# Antibody Fv designs against a PqqD family protein

The target is a PqqD family protein from Knoellia sinensis: MMFRVPDSVAYDVIEADSDHGIGSQAGAAETVYLLSLPDGVPLVLSGMGAILWLLAAEGVTDVASAVASATGESVGSIEPLIRDYLESLVADGLLEHRPV

The starting Fv, numbered sequentially along VH and along VL: VH: QVQLQQSGAELARPGASVKLSCKATGYTFTSYAIQWVKQRPGQGMEWIGAIAGRSGHTRYTQKFKGKATLTADKSSSTAFMQLRSLASEDSAVYYCARTPSWYTIDYTMYWGQGTTLTVSS VL: QAVVTQESALTTSPGETVTLTCRSSTGAVTGFYEVNWVQEKPDHLFTGLIGGTSNRNPGVPARFSGSLIGDKAALTITGAQTEDEAIYFCALSLGGYGVFGGGTKLTVL

Co-folded model of the target and the binder:
């Protein structure tokens, strides 16, 4: 399932100052600020939620496999959770499905 | 000041349906999700599902798909859970809780007081 | 799918440090999950303690801390007090939705 950022959504990524990959799990302490134009209020994603949005926004075709590789989780255990999360972002207008 | 006020105790017959409510005050309802949890003695706590206050988007634990239906009314800041096809195993205390929000970096969880459902034979 | 396991019971004394753990049946508890810790006191009184693995909820005493230790999540109470006697649940979640552990009954004698 592929996604893209709606034309109506502006975003900015703020990377936390940290040593990523140092014995901690994948998932930098990144923060994503989102704004639905023209009259939306600013929203903030953090932690794994920000990472998942970013992967989807970049057009990664298999977000669950990418996260499984980075975290050591099995694809089967996390794929339903990731799918449900990304669909909630679509429902909130912060992502949209990309035509295949 | 955040409060989740749940509806009163329910007594139901097998096969019936019941609709429980969770009235939220003290925060912006549309900025958070409401989750629902089932607690039975000896069964621990079970996550039923959650509903986003803004969009009404729902997520359910697989066990509760088809059993529970979550809705929300933004104008009254109230979340609802309907349980259908009631059976004795549905007798439990049901809680609503405001989940941590991804939209505001607010990890605080607030809990309702619980609603006791008794399904009698 | 995943089963979340906690100690069934622990006993400590006032002033002692006690650590409660939260383990996943699917492997290590990683940064993929948001770990939530909830306290249940008598008469079904639930209080959120820790969200997002380590973030203390407002009003929660500083003696409570959350972390990842080895392959488990942990709730540490540094200097336990008699009022900390309660049942403690962890939940492994994504987006505030997930799987609860069975709960740990903490006794403070």
């Amino acid at each position: 399932m592929m996604f893209r950022v709606p034309d109506s959504v502006a975003y900015d990524v703020i990377e936390a100052d940290s040593d990523h990959g140092i014995g901690s799990q994948a998932g930098a302490a990144e923060t994503v600020y989102l704004l639905s134009l023209p009259d939306g209020v600013p929203l903030v994603l953090s932690g794994m939620g920000a990472i998942l949005w970013l992967l989807a926004a970049e057009g990664v075709t298999d977000v669950a496999s990418a996260v499984a590789s980075a975290t050591g989780e099995s694809v089967g255990s996390i794929e339903p959770l990731i799918r449900d999360y990304l669909e909630s972002l679509v429902a909130d207008g912060l992502l949209e499905h990309r035509p295949v | 000041q955040v409060q989740l006020q749940q509806s009163g105790a329910e007594l139901a017959r097998p096969g019936a349906s019941v609709k429980l409510s969770c009235k939220a005050t003290g925060y912006t309802f549309t900025s958070y999700a409401i989750q629902w949890v089932k607690q039975r003695p000896g069964q621990g706590m079970e996550w039923i599902g959650a509903i986003a206050g803004r969009s009404g988007h729902t997520r359910y634990t697989q066990k509760f798909k088809g059993k529970a239906t979550l809705t929300a009314d933004k104008s009254s800041s109230t979340a609802f859970m309907q349980l259908r096809s009631l059976a004795s195993e549905d007798s439990a205390v049901y809680y609503c809780a405001r989940t941590p929000s991804w939209y505001t970096i607010d990890y605080t969880m607030y809990w309702g007081q619980g609603t006791t459902l008794t399904v009698s034979s | 799918q995943a089963v979340v396991t906690q100690e069934s019971a622990l006993t400590t004394s006032p002033g002692e440090t006690v650590t409660l753990t939260c383990r996943s049946s699917t492997g290590a508890v990683t940064g993929f999950y948001e770990v939530n810790w909830v306290q249940e006191k008598p008469d079904h009184l639930f209080t959120g303690l820790i969200g997002g693995t380590s973030n203390r909820n407002p009003g929660v005493p500083a003696r409570f801390s959350g972390s990842l230790i080895g392959d488990k999540a942990a709730l540490t109470i540094t200097g336990a007090q008699t009022e900390d006697e309660a049942i403690y649940f962890c939940a492994l979640s994504l987006g505030g939705y997930g799987v609860f552990g069975g709960g740990t009954k903490l006794t403070v004698l």

All structures here are computed, and every change in binding is a prediction rather than a measurement.

## VL CDR3 and VH CDR2

The first mutant combines VH S31→D, VL G31→T and VL G95→L, and predicted affinity increases. VL G95 has no stable contact, whereas leucine rests against the target's helical residues M48, L52, L81 and Y85. Covering this hydrophobic patch is a plausible source of the gain, but VH D31 also reaches target V41 and the whole pose shifts. VL T31 only grazes the target. All three replacements are carried forward.

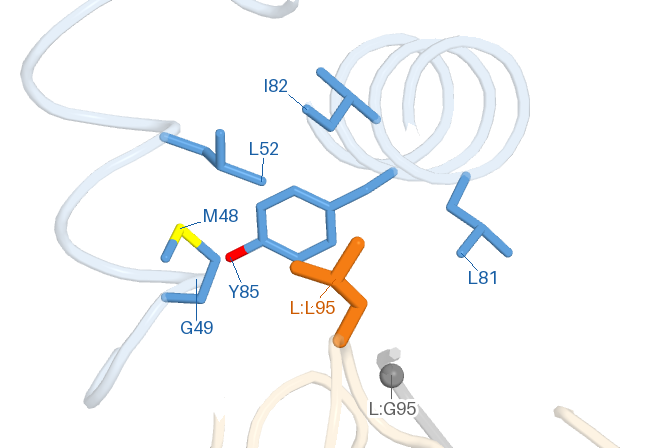
VL G95→L beside target M48, L52, L81 and Y85, with the old side chain gray, the new one orange and target residues blue. Here and below, any dashes link polar atoms that lie close in one sampled model; the text follows the consensus of the predictions, so the two can differ.

With VH R54→Y, VH H57→N and VL L94→I added, the modelled interface improves. VH Y54 keeps the arginine's contact with target V41 and extends to L43, nonpolar residues that may suit a ring better than a charge. VH N57, like the histidine, just brushes target D92, while VL 94 exchanges target L81 for M48. The contributions cannot be separated, and this mutant becomes the best design so far.

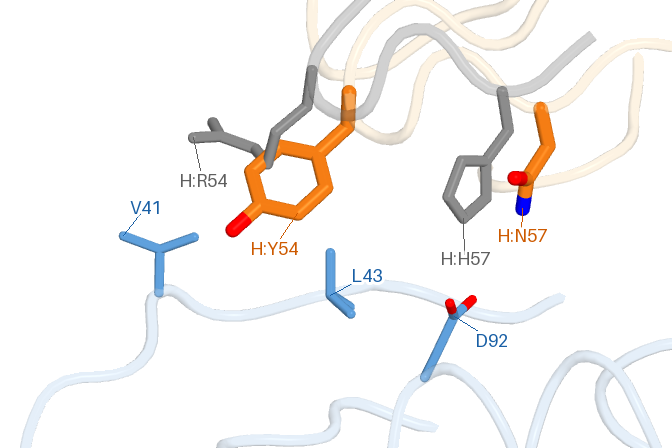
VH R54→Y and H57→N near target V41, L43 and D92, with the old binder laid onto the new pose.

## The CDR3 loops and their neighbours

VH Y103→N with VL I94→Y ranks lower and is not kept. VH Y103 lies against L45 in the target's strand; asparagine touches L43 instead, and VL Y94 contacts target L81 in place of M48. A small amide may cover the strand's leucines poorly, and a new backbone hydrogen bond between VH T104 and target V44 does not rescue the mutant.

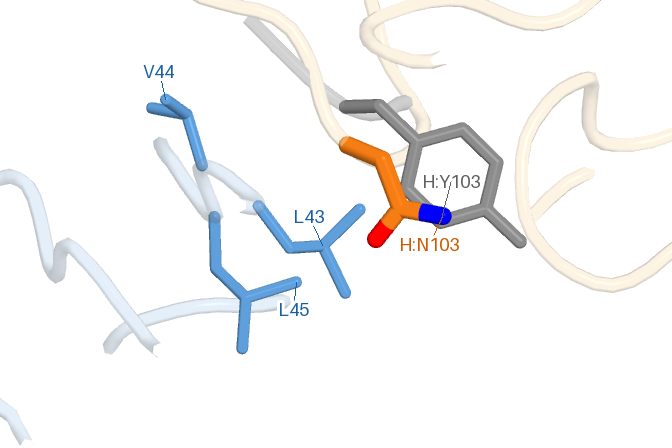
VH Y103→N beside target L43, V44 and L45.

Combining VH Y103→H, VH I105→V and VL L95→K is predicted to weaken binding greatly. No reliable pose emerges, so only the former contacts can guide interpretation. Lysine would bring a charge to the hydrophobic patch that VL L95 covers, probably at a cost. The VH replacements also shrink the side chains that meet target L45, T31 and S46.

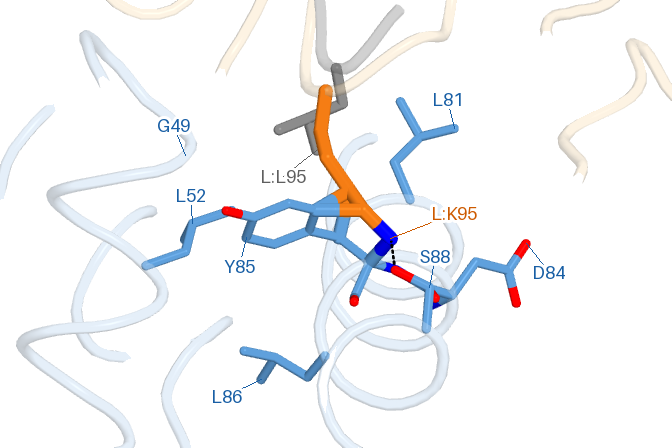
VL L95→K near target L52, L81, D84 and Y85.

Predicted affinity decreases sharply with VH Y103→L, VH Y107→L and VL T30→I, and the Fv cannot be placed with confidence. Isoleucine lacks the hydroxyl with which VL T30 can hydrogen-bond to target E73, and VH 103 gives up its ring beside target L45. VH Y107 has no persistent contact at this stage, so any effect there may be indirect.

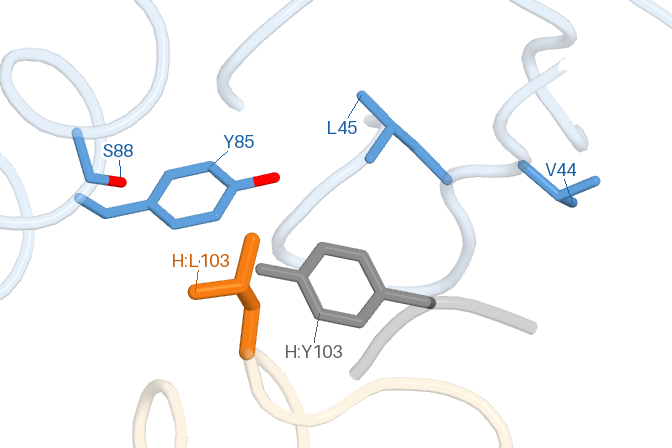
VH Y103→L near target V44, L45, Y85 and S88, with the mutant laid onto the earlier design's pose.

The mutant carrying VH Y103→M, VL F32→I and VL Y33→R ranks far lower. Its position on the target is uncertain. In the best design so far, VL F32 nestles among target M48, V67, T71, E73, I78, L81 and I82, a largely nonpolar pocket that a shorter, branched side chain may fill poorly. VL Y33 only skims target E73, and the effect of arginine there is unresolved.

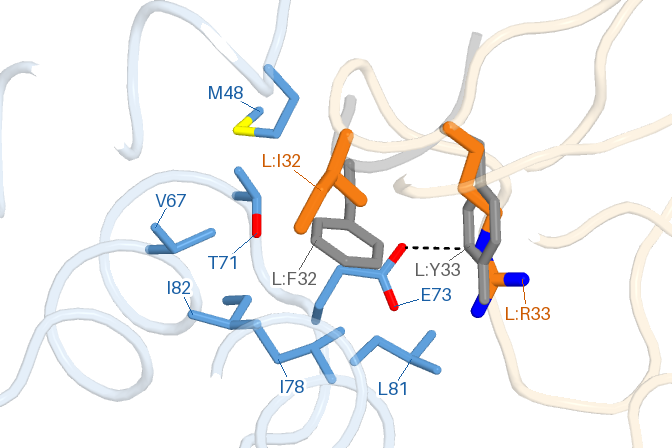
VL F32→I and Y33→R near target M48, V67, E73, I78 and L81.

When VH Y103→M is joined instead by VL T30→N and VL L95→T, predicted affinity again falls steeply, without a dependable pose. Threonine is smaller and more polar than the leucine covering target M48, L52, L81 and Y85. The partners of target L45 and E73 change as well, so the loss cannot be pinned on one position.

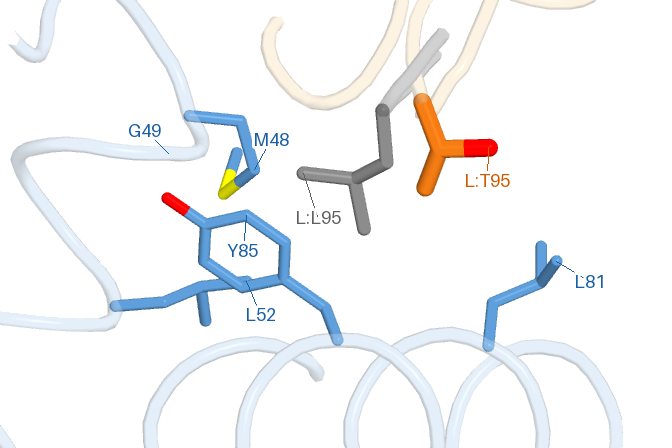
VL L95→T near target M48, L52, L81 and Y85, with the mutant laid onto the earlier design's pose.

VH M109→D with VL G98→S is predicted to strengthen binding, and both replacements are retained. Neither position holds a contact with the target before or after, so their effect is presumably indirect, perhaps through the shape of the CDR3 loops. The pose shifts: VH Y103 gains contact with target D92 and L94, and VH S101 hydrogen-bonds to the backbone of target V44. In exchange, VH T104 loses its backbone hydrogen bond to target S46, and VL I94 and Y97 leave target M48 and L81, respectively.

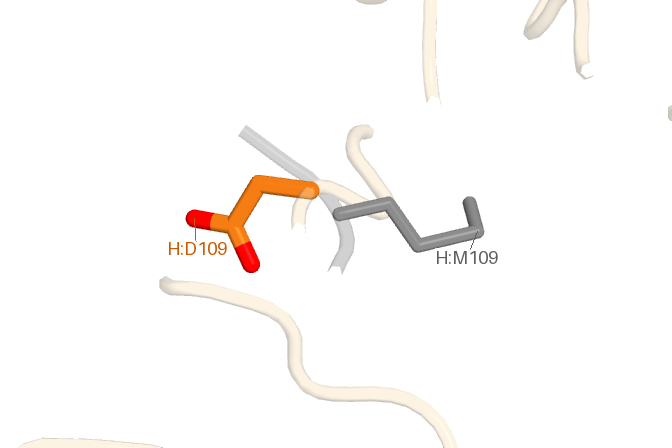
VH M109→D, with the old binder laid onto the new pose and no target residue close enough to draw.

## VL CDR1 and the surface around target E73

VL T30→I, F32→V and R56→Q together rank far below the best design so far. No convincing complex is obtained. Isoleucine cannot keep the side-chain hydrogen bond to target E73, and valine probably leaves much of the phenylalanine's pocket empty. VL R56 bonds to target Q25 through its backbone, which glutamine could in principle also do.

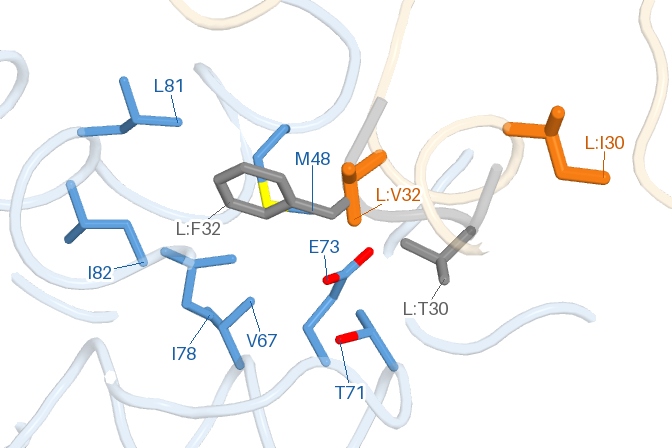
VL F32→V and T30→I near target M48, V67, T71, E73 and I82.

With VL T30→N, T31→K and N55→P, the modelled interface deteriorates badly. VL N30 merely grazes target E73, so a polar side chain does not guarantee the hydrogen bond. VL K31 loses the threonine's light contacts, and VL P55, which has no backbone NH, loses the asparagine's hold on target Q25. The pose moves, separating VL F32 from target L81 and VH S101 from its hydrogen bond to target V44.

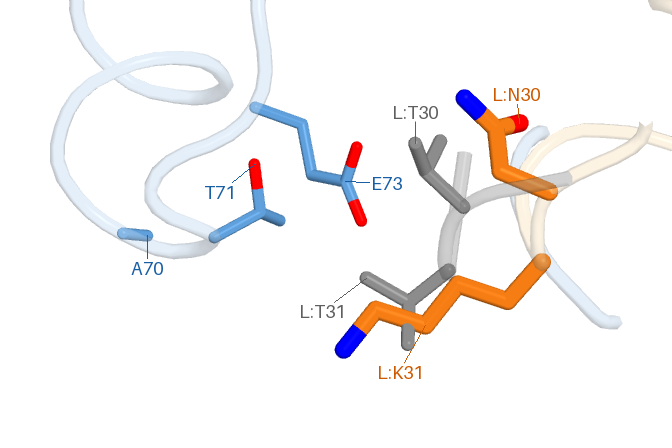
VL T31→K and T30→N beside target A70, T71 and E73.

A large decrease in predicted affinity follows VH N57→L, VL T30→P and VL Y33→A. By now VH N57 hydrogen-bonds to target D92, as VL T30 does to E73, and neither nonpolar substitute keeps its bond. In the shifted pose, VL F32 also withdraws from target V67 and T71. Both acidic residues are left without these donors, which may explain much of the loss.

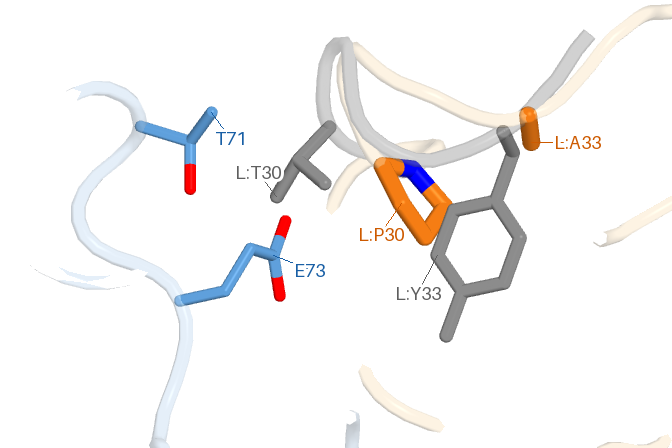
VL T30→P and Y33→A beside target T71 and E73.

## The VH loops along the target strand

VH N57→Q, Y103→W and T104→A are predicted to weaken binding substantially. Glutamine preserves the hydrogen bond to target D92. VH Y103 now lies against target L43, L45, L89 and L94 and also bonds to D92; tryptophan reaches target Y85 and S88 but gives up L43 and that bond. VH A104 touches target S46 rather than G49. A larger ring may be no substitute for a well-placed hydroxyl.

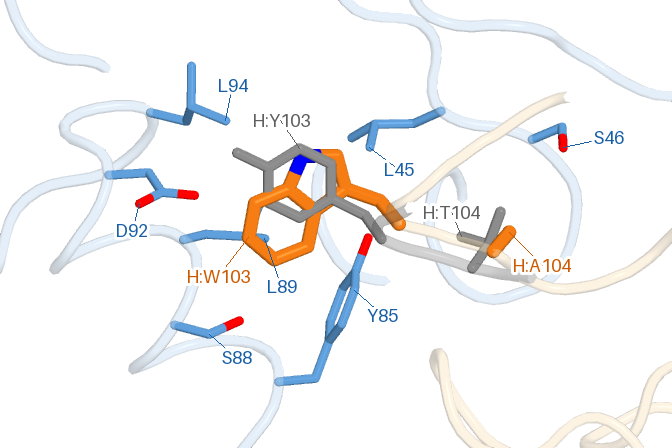
VH Y103→W and T104→A near target L45, S46, Y85, L89 and D92.

The combination of VH S101→L, VH Y103→F and VL F32→T ranks much lower and yields no trustworthy pose. It removes the hydroxyls of the VH residues that bond to the target's V44 backbone and to D92. It also replaces the ring in the nonpolar pocket with a small polar group. Any of these could be responsible.

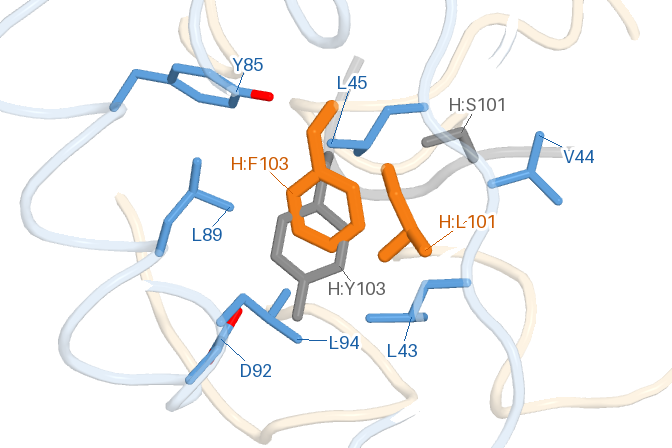
VH Y103→F and S101→L near target L43, V44, L45 and D92.

VH D106→Y, VL T31→S and VL E34→A leave predicted affinity essentially unchanged, and are not adopted. VH D106 loses its hydrogen bond to target S46, and VL E34 its bond to the backbone of target M48. However, VH Y106 spreads over target A29, S46 and G47, and VL I94 gains target L81. New packing may offset the lost bonds, or those bonds may contribute little.

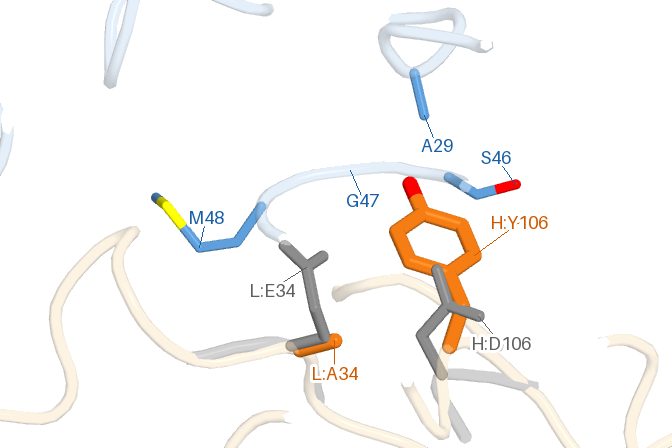
VH D106→Y and VL E34→A near target A29, S46, G47 and M48.

VH Y54→R and VL T31→G restore two starting residues, and predicted affinity decreases markedly. Arginine still meets target V41, and glycine, like threonine, has only glancing contacts. Elsewhere, VH D106 loses its bond to target S46. These modest differences do not explain so large a fall, though at least one of the two earlier replacements appears to matter.

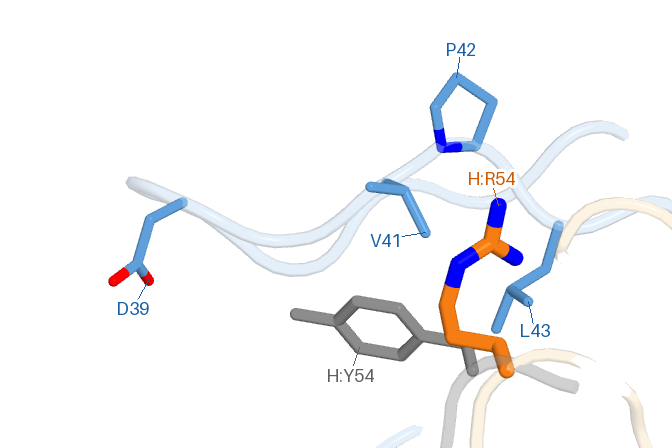
VH Y54→R beside target D39, V41, P42 and L43.

With VH Y103→F and VL L95→V, the modelled interface deteriorates severely. Phenylalanine keeps target L43, L45 and L89 and adds Y85, but loses L94 and the hydrogen bond to D92. Valine retains target M48 and Y85 but falls short of L52 and L81. A new salt bridge between VH R59 and target D84 does not compensate, suggesting that the hydroxyl, the leucine's reach or both are important.

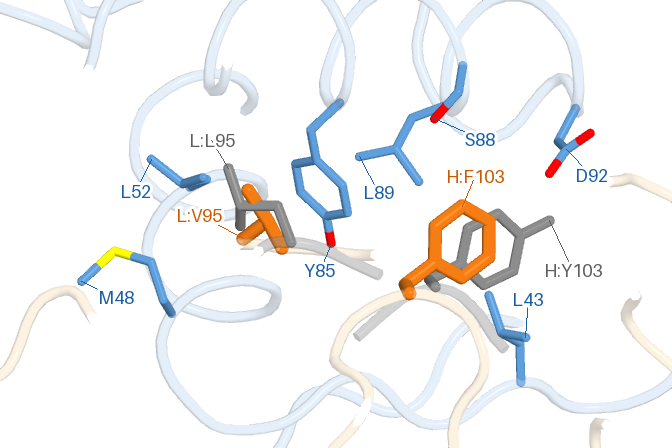
VH Y103→F and VL L95→V near target L43, M48, L52, Y85 and D92.

## The whole interface

The best design overall carries VH S31→D, R54→Y, H57→N and M109→D, with VL G31→T, L94→I, G95→L and G98→S. It ranks far above the start, and its predicted interface is moderately confident.

Its sequence is: VH: QVQLQQSGAELARPGASVKLSCKATGYTFTDYAIQWVKQRPGQGMEWIGAIAGYSGNTRYTQKFKGKATLTADKSSSTAFMQLRSLASEDSAVYYCARTPSWYTIDYTDYWGQGTTLTVSS VL: QAVVTQESALTTSPGETVTLTCRSSTGAVTTFYEVNWVQEKPDHLFTGLIGGTSNRNPGVPARFSGSLIGDKAALTITGAQTEDEAIYFCALSILGYSVFGGGTKLTVL

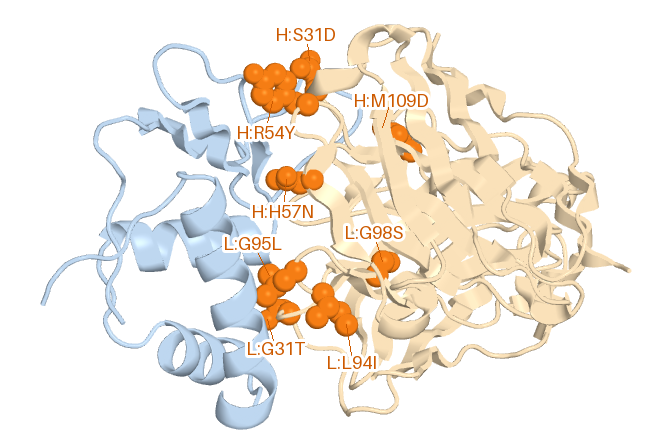
The final complex, with the target pale blue, the binder pale orange and side chains that differ from the start as orange spheres.

Because replacements always come in groups, each position's preference is an inference. The predictions favor hydrophobic coverage of the target's helices, with phenylalanine at VL 32 among target M48, V67, I78, L81 and I82, and leucine at VL 95 against M48, L52, L81 and Y85. At VH 103 they favor tyrosine, which can both cover target L43 and L45 and bond to D92; every mutant that replaces it ranks lower.

Around this core, they favor tyrosine at VH 54 beside target V41, and small hydrogen-bond donors: VL T30 for target E73, VH N57 for D92 and VH S101 for the V44 backbone. VH D106 and VL E34 appear more negotiable, while VH D109 and VL S98 are worth keeping despite their lack of direct contact. The predictions argue against shrinking VL F32 or L95, placing a charge at VL 95, replacing VH Y103 even with another aromatic residue, or removing the donors that face target E73 and D92.